Q: What is the target, and where is the site?

A: It is an LpdD-like chaperone-like domain-containing protein from Phascolarctobacterium, possibly just one domain of it. The site consists mainly of a strand near its N-terminus and a helical stretch near its C-terminus.

Q: The target sequence is: MATVAGNIELSVTVFLCGEDLNVSVVGGSKGHIGACAIAFLLGKNIEANLTVIDRHKEGALAEDTAKKLTSLFSCVATVSVGIHIDNAEKEEIKLLVRNFEQCIKILIKKLRKII

The starting 94-residue minibinder is: MELVGVEFREESEDNATVRLTLVEPVSEGREIENELIILRRGGQLTLFLRRRRGASTRSRRARARAARRRIAALRRSRSPTARRLGRIAARVSN

Backbone model:
């Protein structure tokens, strides 16, 4: 899926698992999982567990998104991020992050109307 | 965003899909298309969202009118699954 700001397409899939959320974000030239995070409530705190396979950028995106979903929907949220760009430049990485944030923003807006 | 496309396919009572095309204006008159697919299978919902650069800005109002009529038709359908997905489509399109 691409936003106005970039050529990097991102696709987001959400499986509603009862009250919990399974989220997969894929994009770029070749699908490849780089990180996965799970977030959940433990008392008043949001806890997260992150596994990074390939890149710190995907790790931060996965963890931040999982925590945000848990915060907004009071649920367990898993977020898997698989984005691959051959020889990415700094500007392409900035555009990727903007695309990712916009996709998640839209997703949250739609989820609020369904859940 | 404005709904400009609705496609519905029902394989069975427990297996149906509605695909929504929603457009948003971007600077300089270009459209970004948001494809939202809502799949119902065995009582489970799956959402798929893809954003891409739109191909055309022509006929936006005509497409929007047709899409709204399509949702209304789903909501009047004899199929309970079509009615449910039609209601969900209406909510996410507003």
């Amino acid at each position: 899926m691409a936003t106005v700001a970039g050529n990097i397409e991102l696709s987001v899939t959400v499986f509603l698992c009862g009250e919990d959320l399974n989220v997969s974000v894929v994009g770029g030239s070749k699908g490849h999982i780089g990180a996965c995070a799970i977030a959940f409530l433990l008392g008043k705190n949001i806890e997260a567990n992150l596994t990074v396979i390939d890149r710190h950028k995907e790790g931060a995106l996965a963890e931040d998104t999982a925590k945000k979903l848990t915060s907004l929907f009071s649920c367990v949220a898993t977020v898997s991020v698989g984005i691959h760009i051959d020889n990415a430049e700094k500007e392409e990485i900035k555009l990727l992050v903007r695309n990712f944030e916009q996709c998640i923003k839209i997703l949250i807006k739609k989820l609020r109307k369904i859940i | 965003m404005e709904l400009v496309g609705v496609e519905f396919r029902e394989e069975s009572e427990d297996n149906a899909t509605v695909r929504l095309t929603l457009v948003e204006p971007v600077s300089e008159g270009r459209e970004i298309e948001n494809e939202l697919i809502i799949l119902r299978r065995g009582g489970q919902l799956t959402l798929f969202l893809r954003r891409r650069r739109g191909a055309s800005t022509r006929s936006r109002r005509a497409r929007a009118r047709a899409a709204r009529r399509r949702i209304a038709a789903l909501r009047r359908s004899r199929s309970p699954t079509a009615r449910r997905l039609g209601r969900i489509a209406a909510r996410v399109s507003n």

How should I read the results?

A: The structures are computed rather than measured, so every effect on binding is a prediction too. Each mutant is made from and compared with the baseline, the best design so far.

Q: Does mutating binder leucine 22 to phenylalanine improve predicted binding?

A: Yes, predicted binding improves. Leu22, on the binder's second strand, has no lasting contact with the target, whereas the larger ring reaches target Lys110, probably resting against its hydrocarbon stem. This becomes the baseline.

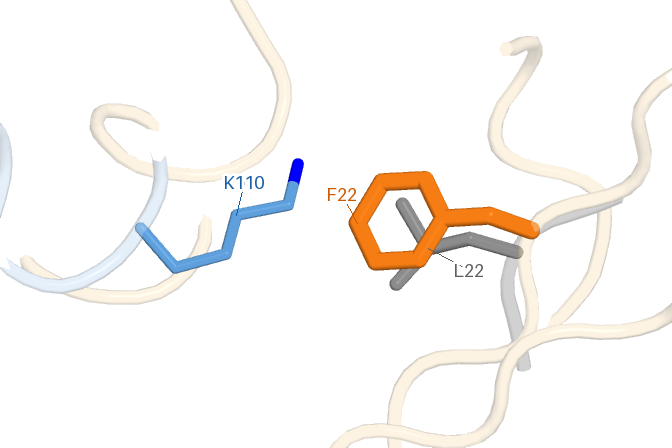
Leucine 22 to phenylalanine beside target Lys110, with the old side chain gray, the new one orange and target residues blue. Throughout, dashed lines are the polar contacts of just the one model drawn; a bond that most other predictions lack is treated as absent in the text.

Q: Would phenylalanine 22 to glutamate, with arginine 51 to tyrosine, be expected to raise or lower binding?

A: Raise it, most likely. Binder Glu22 replaces packing with a salt bridge to target Lys110. On the binder's fourth strand, Tyr51 keeps arginine's hydrogen bond to target Asn99 and contacts with Gln102 and Cys103. It adds packing against target Leu10, Asn99 and Ile106, plus backbone pairing with Leu10. The mutations' separate shares are unclear, and both carry forward.

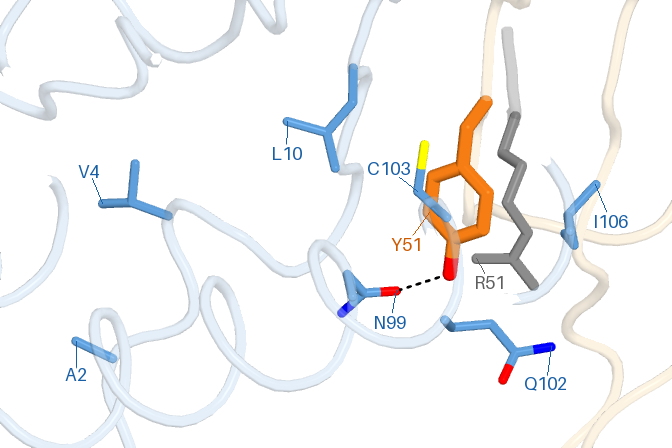
Arginine 51 to tyrosine among target Leu10, Asn99, Gln102, Cys103 and Ile106.

Q: Is the valine 92 to leucine mutant modeled as a stronger binder than the baseline?

A: No, it is predicted to be far weaker. On the binder's second helix, Leu92 retains the backbone hydrogen bond to target Lys110 and contact with Ile114, and now also leans against Lys110. These contacts don't explain the drop.

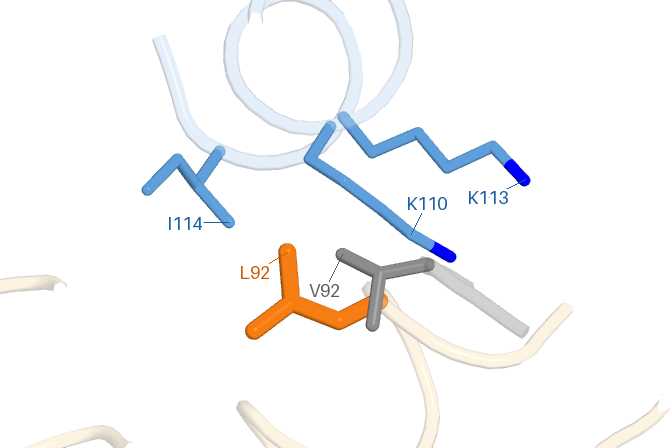
Valine 92 to leucine near target Lys110, Lys113 and Ile114.

Q: Does arginine 53 to alanine improve computed binding?

A: No, modeled binding is on a par, so the baseline stays. Either residue pairs with target Ile8 through its backbone, which suggests the long side chain contributes little.

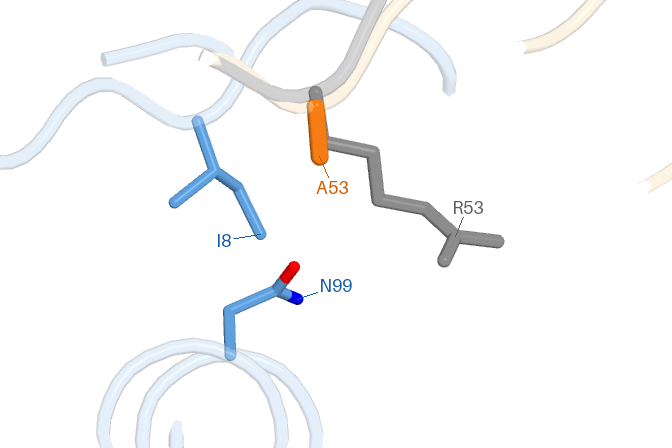
Arginine 53 to alanine with target Ile8 and Asn99.

Q: Would leucine 36 to tryptophan, with leucine 49 to methionine, be expected to raise or lower binding?

A: Lower it, by the prediction. Binder Trp36 extends beyond target Lys110 to Leu107 and Ile114. Binder Met49 keeps leucine's contacts and adds packing against target Val12 and Cys103. More contact need not mean a better fit, though neither mutation can be singled out.

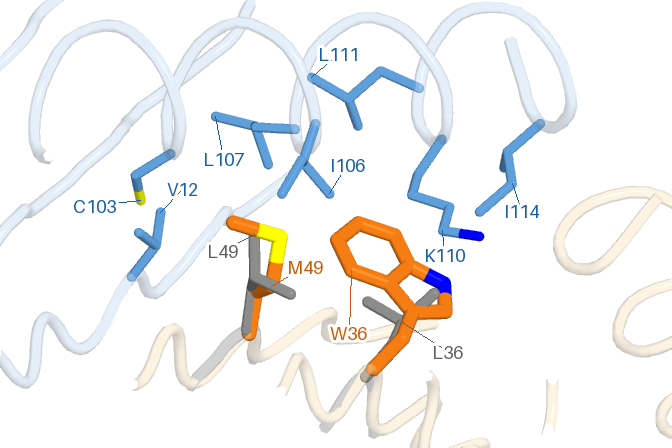
Leucine 36 to tryptophan and leucine 49 to methionine with target Val12, Cys103, Leu107, Lys110 and Ile114.

Q: Is glutamine 44 to alanine, with threonine 46 to methionine, expected to make a stronger binder?

A: No, a much weaker one is predicted. Binder position 44 goes from grazing target Leu16 to grazing Phe15. Binder Met46 settles against Phe15, where threonine only skims target Thr13 through Phe15. The contacts offer no clear cause.

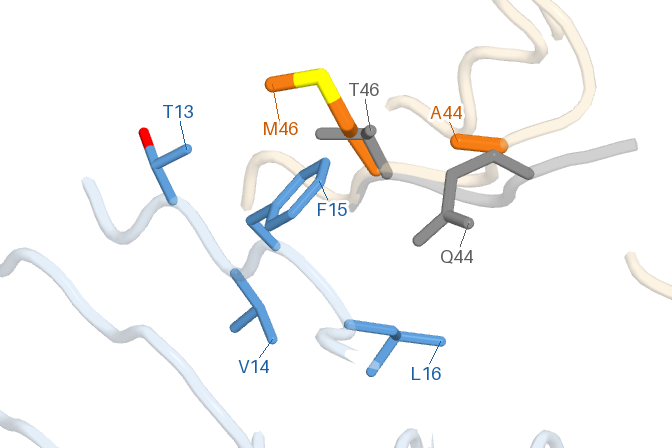
Glutamine 44 to alanine and threonine 46 to methionine along target Thr13 to Leu16.

Q: Does predicted binding improve with arginine 30 to proline and leucine 36 to methionine?

A: No, computed binding declines sharply. Binder Met36 still meets target Lys110, but Pro30 loses arginine's hydrogen bonds to target Gly6 and Asn7. Hydrogen bonds from binder Tyr51 to target Asn99 and binder Arg53 to target Ile8 also go. Proline may distort the binder's third strand, but its effect isn't isolated.

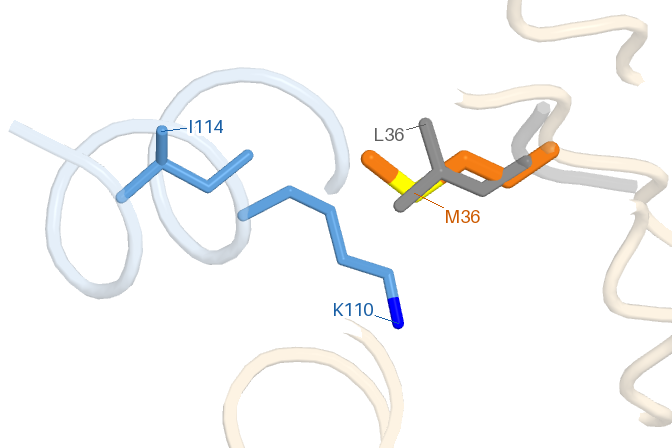
Leucine 36 to methionine beside target Lys110 and Ile114.

Q: Would leucine 36 to aspartate be expected to raise or lower binding?

A: Lower it greatly, most likely. Binder Asp36 keeps touching target Lys110 and gains a salt bridge to it. However, binder Leu47 and Leu49 lose contact with target Ile114 and Ile106 respectively, and binder Arg30 loses its bond to target Gly6. A charge here may unsettle the neighboring hydrophobic packing.

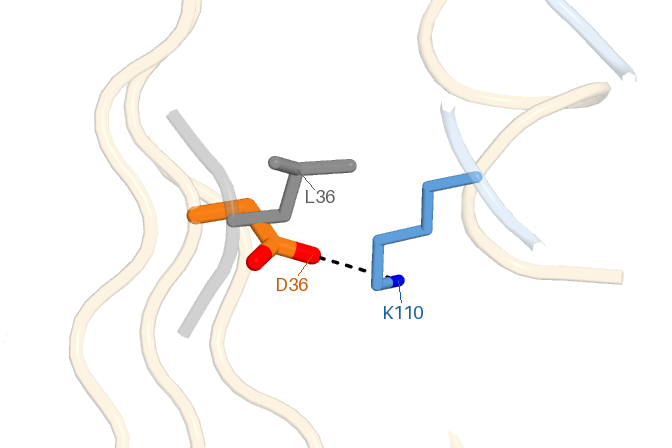
Leucine 36 to aspartate beside target Lys110.

Q: Is the mutant with leucine 49 to valine and arginine 52 to valine predicted to be stronger than the baseline?

A: No, it is expected to be far weaker. Binder Val49 keeps backbone pairing with target Val12 but no longer reaches Ile106 or Leu107. Binder position 52 only brushes the target strand either way. The shorter side chain at 49 is a plausible cause, though both mutations could contribute.

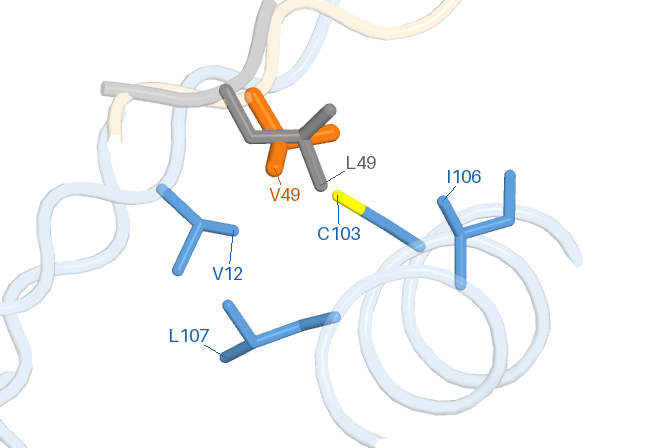
Leucine 49 to valine with target Val12, Cys103, Ile106 and Leu107.

Q: Does leucine 49 to isoleucine improve modeled binding?

A: No, predicted binding falls steeply. Binder Ile49 holds on to target Val12 and Leu107 but loses Ile106, and binder Ile32, Arg50 and Tyr51 lose some packing too. Isoleucine matches leucine in size but branches nearer the backbone, so shape seems to matter here.

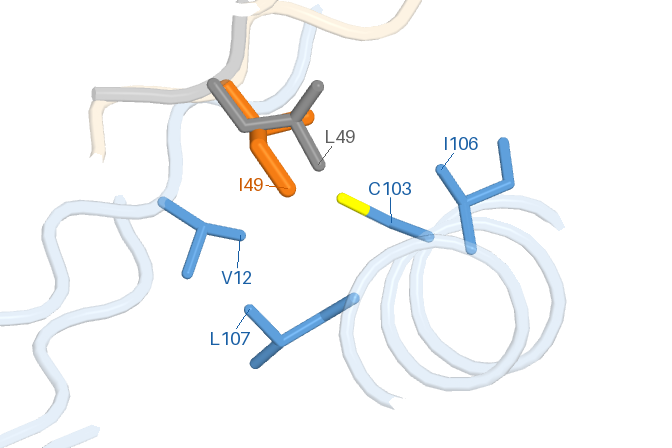
Leucine 49 to isoleucine with target Val12, Cys103, Ile106 and Leu107.

Q: Would isoleucine 32 to histidine raise or lower predicted binding?

A: Neither; binding is expected to stay about level. Binder His32 gives up contact with target Gln102 and just grazes Asn7. Target Asn99 hydrogen-bonds to binder Arg52 instead of Tyr51, so gains may offset losses. The mutation isn't kept.

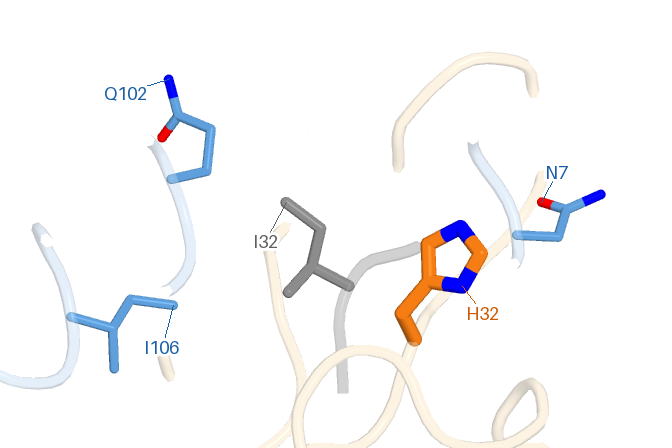
Isoleucine 32 to histidine near target Asn7, Gln102 and Ile106.

Q: Is the asparagine 34 to valine mutant modeled as a stronger binder?

A: Yes, it is predicted to be stronger. Binder Asn34 hardly reaches target Ile106, while valine nestles against it. Ile106 also gains binder Met1 as a neighbor and loses Leu49. A nonpolar, strand-favoring residue probably suits this hydrophobic spot better than an amide. This is the new baseline.

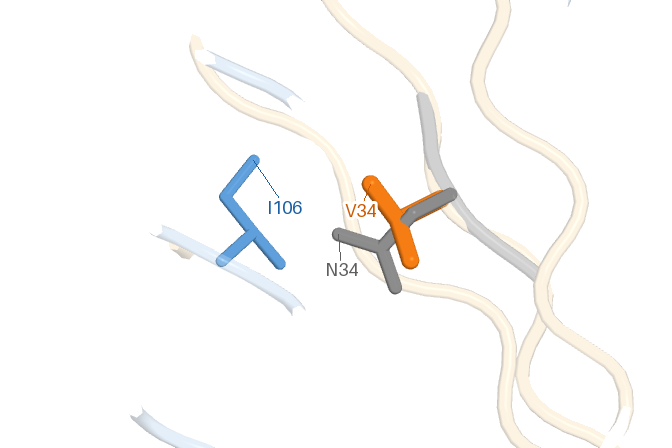
Asparagine 34 to valine beside target Ile106.

Q: Does glycine 54 to asparagine improve predicted binding?

A: No, computed binding is comparable, and glycine stays. A faint contact with target Asn7 disappears. Elsewhere, binder Arg30 gains a hydrogen bond to that residue while binder Arg53 loses its pairing with target Ile8, among other exchanges that may cancel.

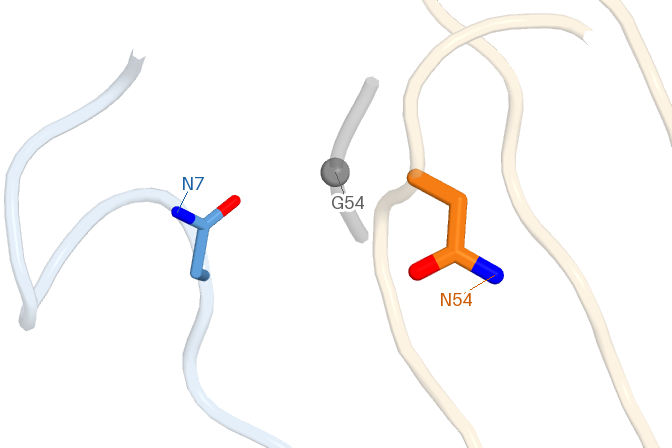
Glycine 54 to asparagine near target Asn7.

Q: Would arginine 30 to tryptophan be expected to raise or lower binding?

A: Lower it substantially, the prediction says. Binder Arg30 only skims target Gly6 in this baseline, and Trp30 finds no stable partner. The binder shifts, with its Leu47 losing target Val14 and Ile114 and its Gly43 pairing with target Leu16. That displacement may matter more than the local change.

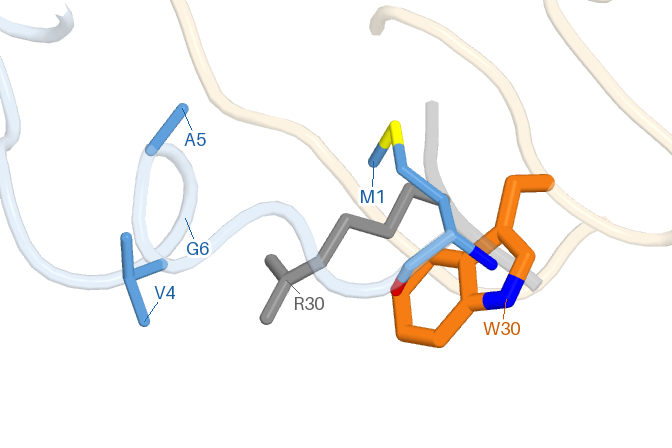
Arginine 30 to tryptophan with target Met1, Val4, Ala5 and Gly6.

Q: Is leucine 47 to aspartate, with tyrosine 51 to lysine, predicted to make a stronger binder?

A: No, it is modeled as far weaker, and it sits differently on the target. Binder Leu47's contacts with target Val14 and Ile114 vanish, as does Tyr51's whole network, and neither replacement makes a lasting contact. Charges probably suit these largely nonpolar spots poorly, though the effects can't be separated.

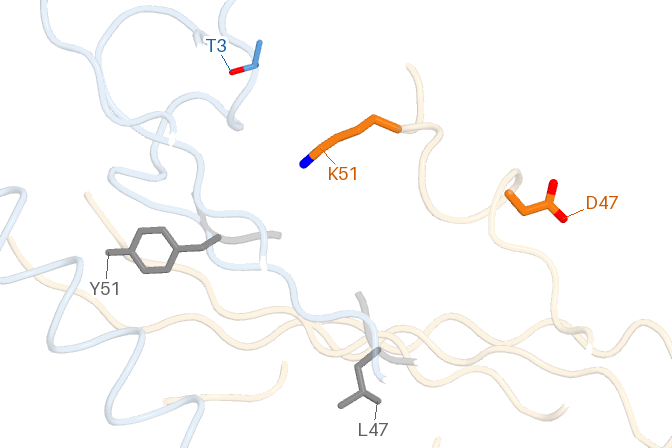
Leucine 47 to aspartate and tyrosine 51 to lysine with target Thr3, the old binder overlaid on the new pose.

Q: Does phenylalanine 48 to histidine improve computed binding?

A: No, predicted binding is about the same. Binder His48 trades packing against target Thr13 for hydrogen bonds to Thr13 and the Val12 backbone. This partly polar surface apparently accepts either ring. The baseline stands.

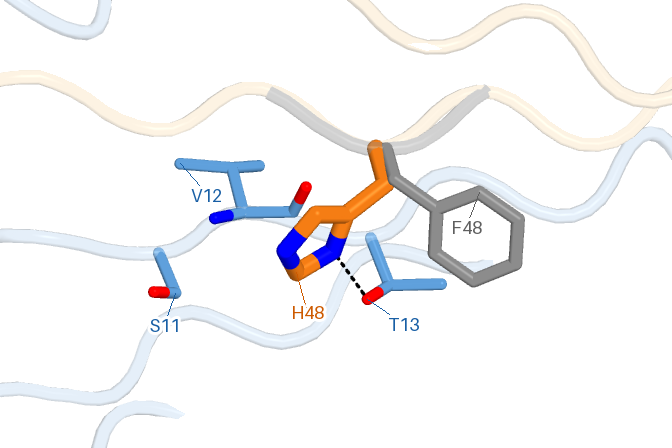
Phenylalanine 48 to histidine along target Ser11, Val12 and Thr13.

Q: Would glutamine 44 to phenylalanine, with leucine 49 to histidine, raise or lower predicted binding?

A: A large fall is expected. Binder Phe44 lies against target Thr13, whereas glutamine brushes Leu16. Binder His49 pairs with target Leu10 instead of Val12, leaving Leu107 to touch Cys103 and hydrogen-bond with Gln102. Binder Leu47 loses target Val14 and Ile114. Together, the mutations seem to slide the strand out of register.

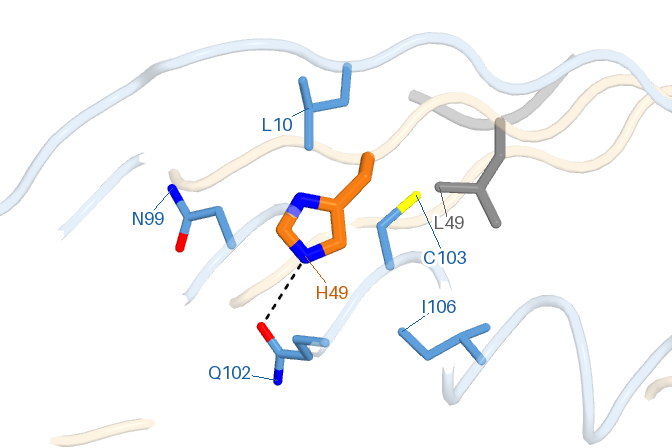
Leucine 49 to histidine with target Leu10, Gln102 and Cys103, the old binder overlaid on the new pose.

Q: Is the tyrosine 51 to arginine mutant expected to be stronger than the baseline?

A: No, it is predicted to be weaker. Binder Arg51 keeps backbone pairing with target Leu10, touches Cys103 and hydrogen-bonds to Asn99 and Gln102. It lacks the ring's broad packing, notably against target Leu10 and Ile106, which suggests the aromatic surface itself helps.

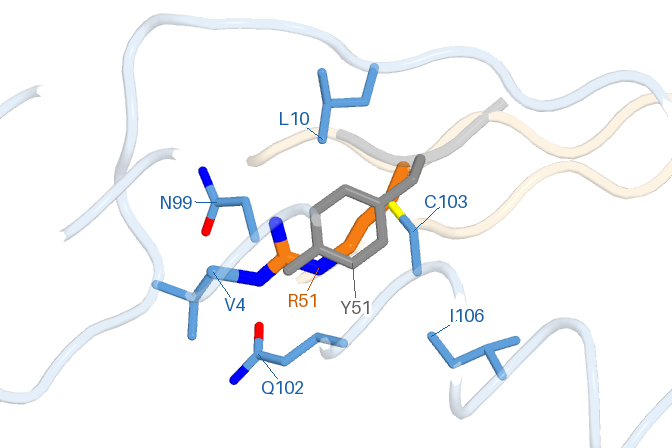
Tyrosine 51 to arginine among target Leu10, Asn99, Gln102, Cys103 and Ile106.

Q: Which design is best overall?

A: The one combining leucine 22 to glutamate, asparagine 34 to valine and arginine 51 to tyrosine. It is predicted to bind far better than the start, with a confidently modeled interface.

Its sequence is: MELVGVEFREESEDNATVRLTEVEPVSEGREIEVELIILRRGGQLTLFLRYRRGASTRSRRARARAARRRIAALRRSRSPTARRLGRIAARVSN

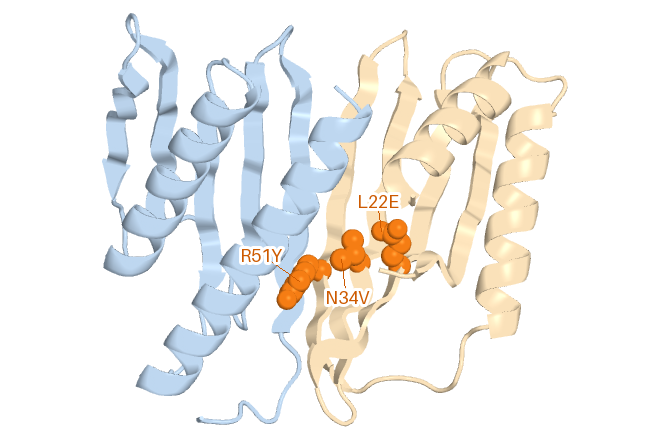
The final complex, with the target pale blue, the binder pale orange and side chains that differ from the start as orange spheres.

Q: What does this target want from a binder?

A: The predictions favor a strand whose backbone pairs binder positions 47, 49, 51 and 53 with target Val14, Val12, Leu10 and Ile8. Facing the target helix, they favor leucine at 47 and 49 and tyrosine at 51. Around these, binder Val34 covers target Ile106, binder Val92 meets target Ile114, and binder Leu36 and Glu22 offer target Lys110 packing and an opposite charge, though glutamate's own benefit is never isolated. Binder positions 32, 48, 53 and 54 tolerate the replacements tried.

The predictions disfavor isoleucine at 49, leucine at 92, aspartate at 36, tryptophan at 30 and arginine at 51. Paired mutations also caution against short or polar side chains at 49 and a charge at 47. Above all, the predictions favor closely fitted nonpolar side chains that keep the strands in register.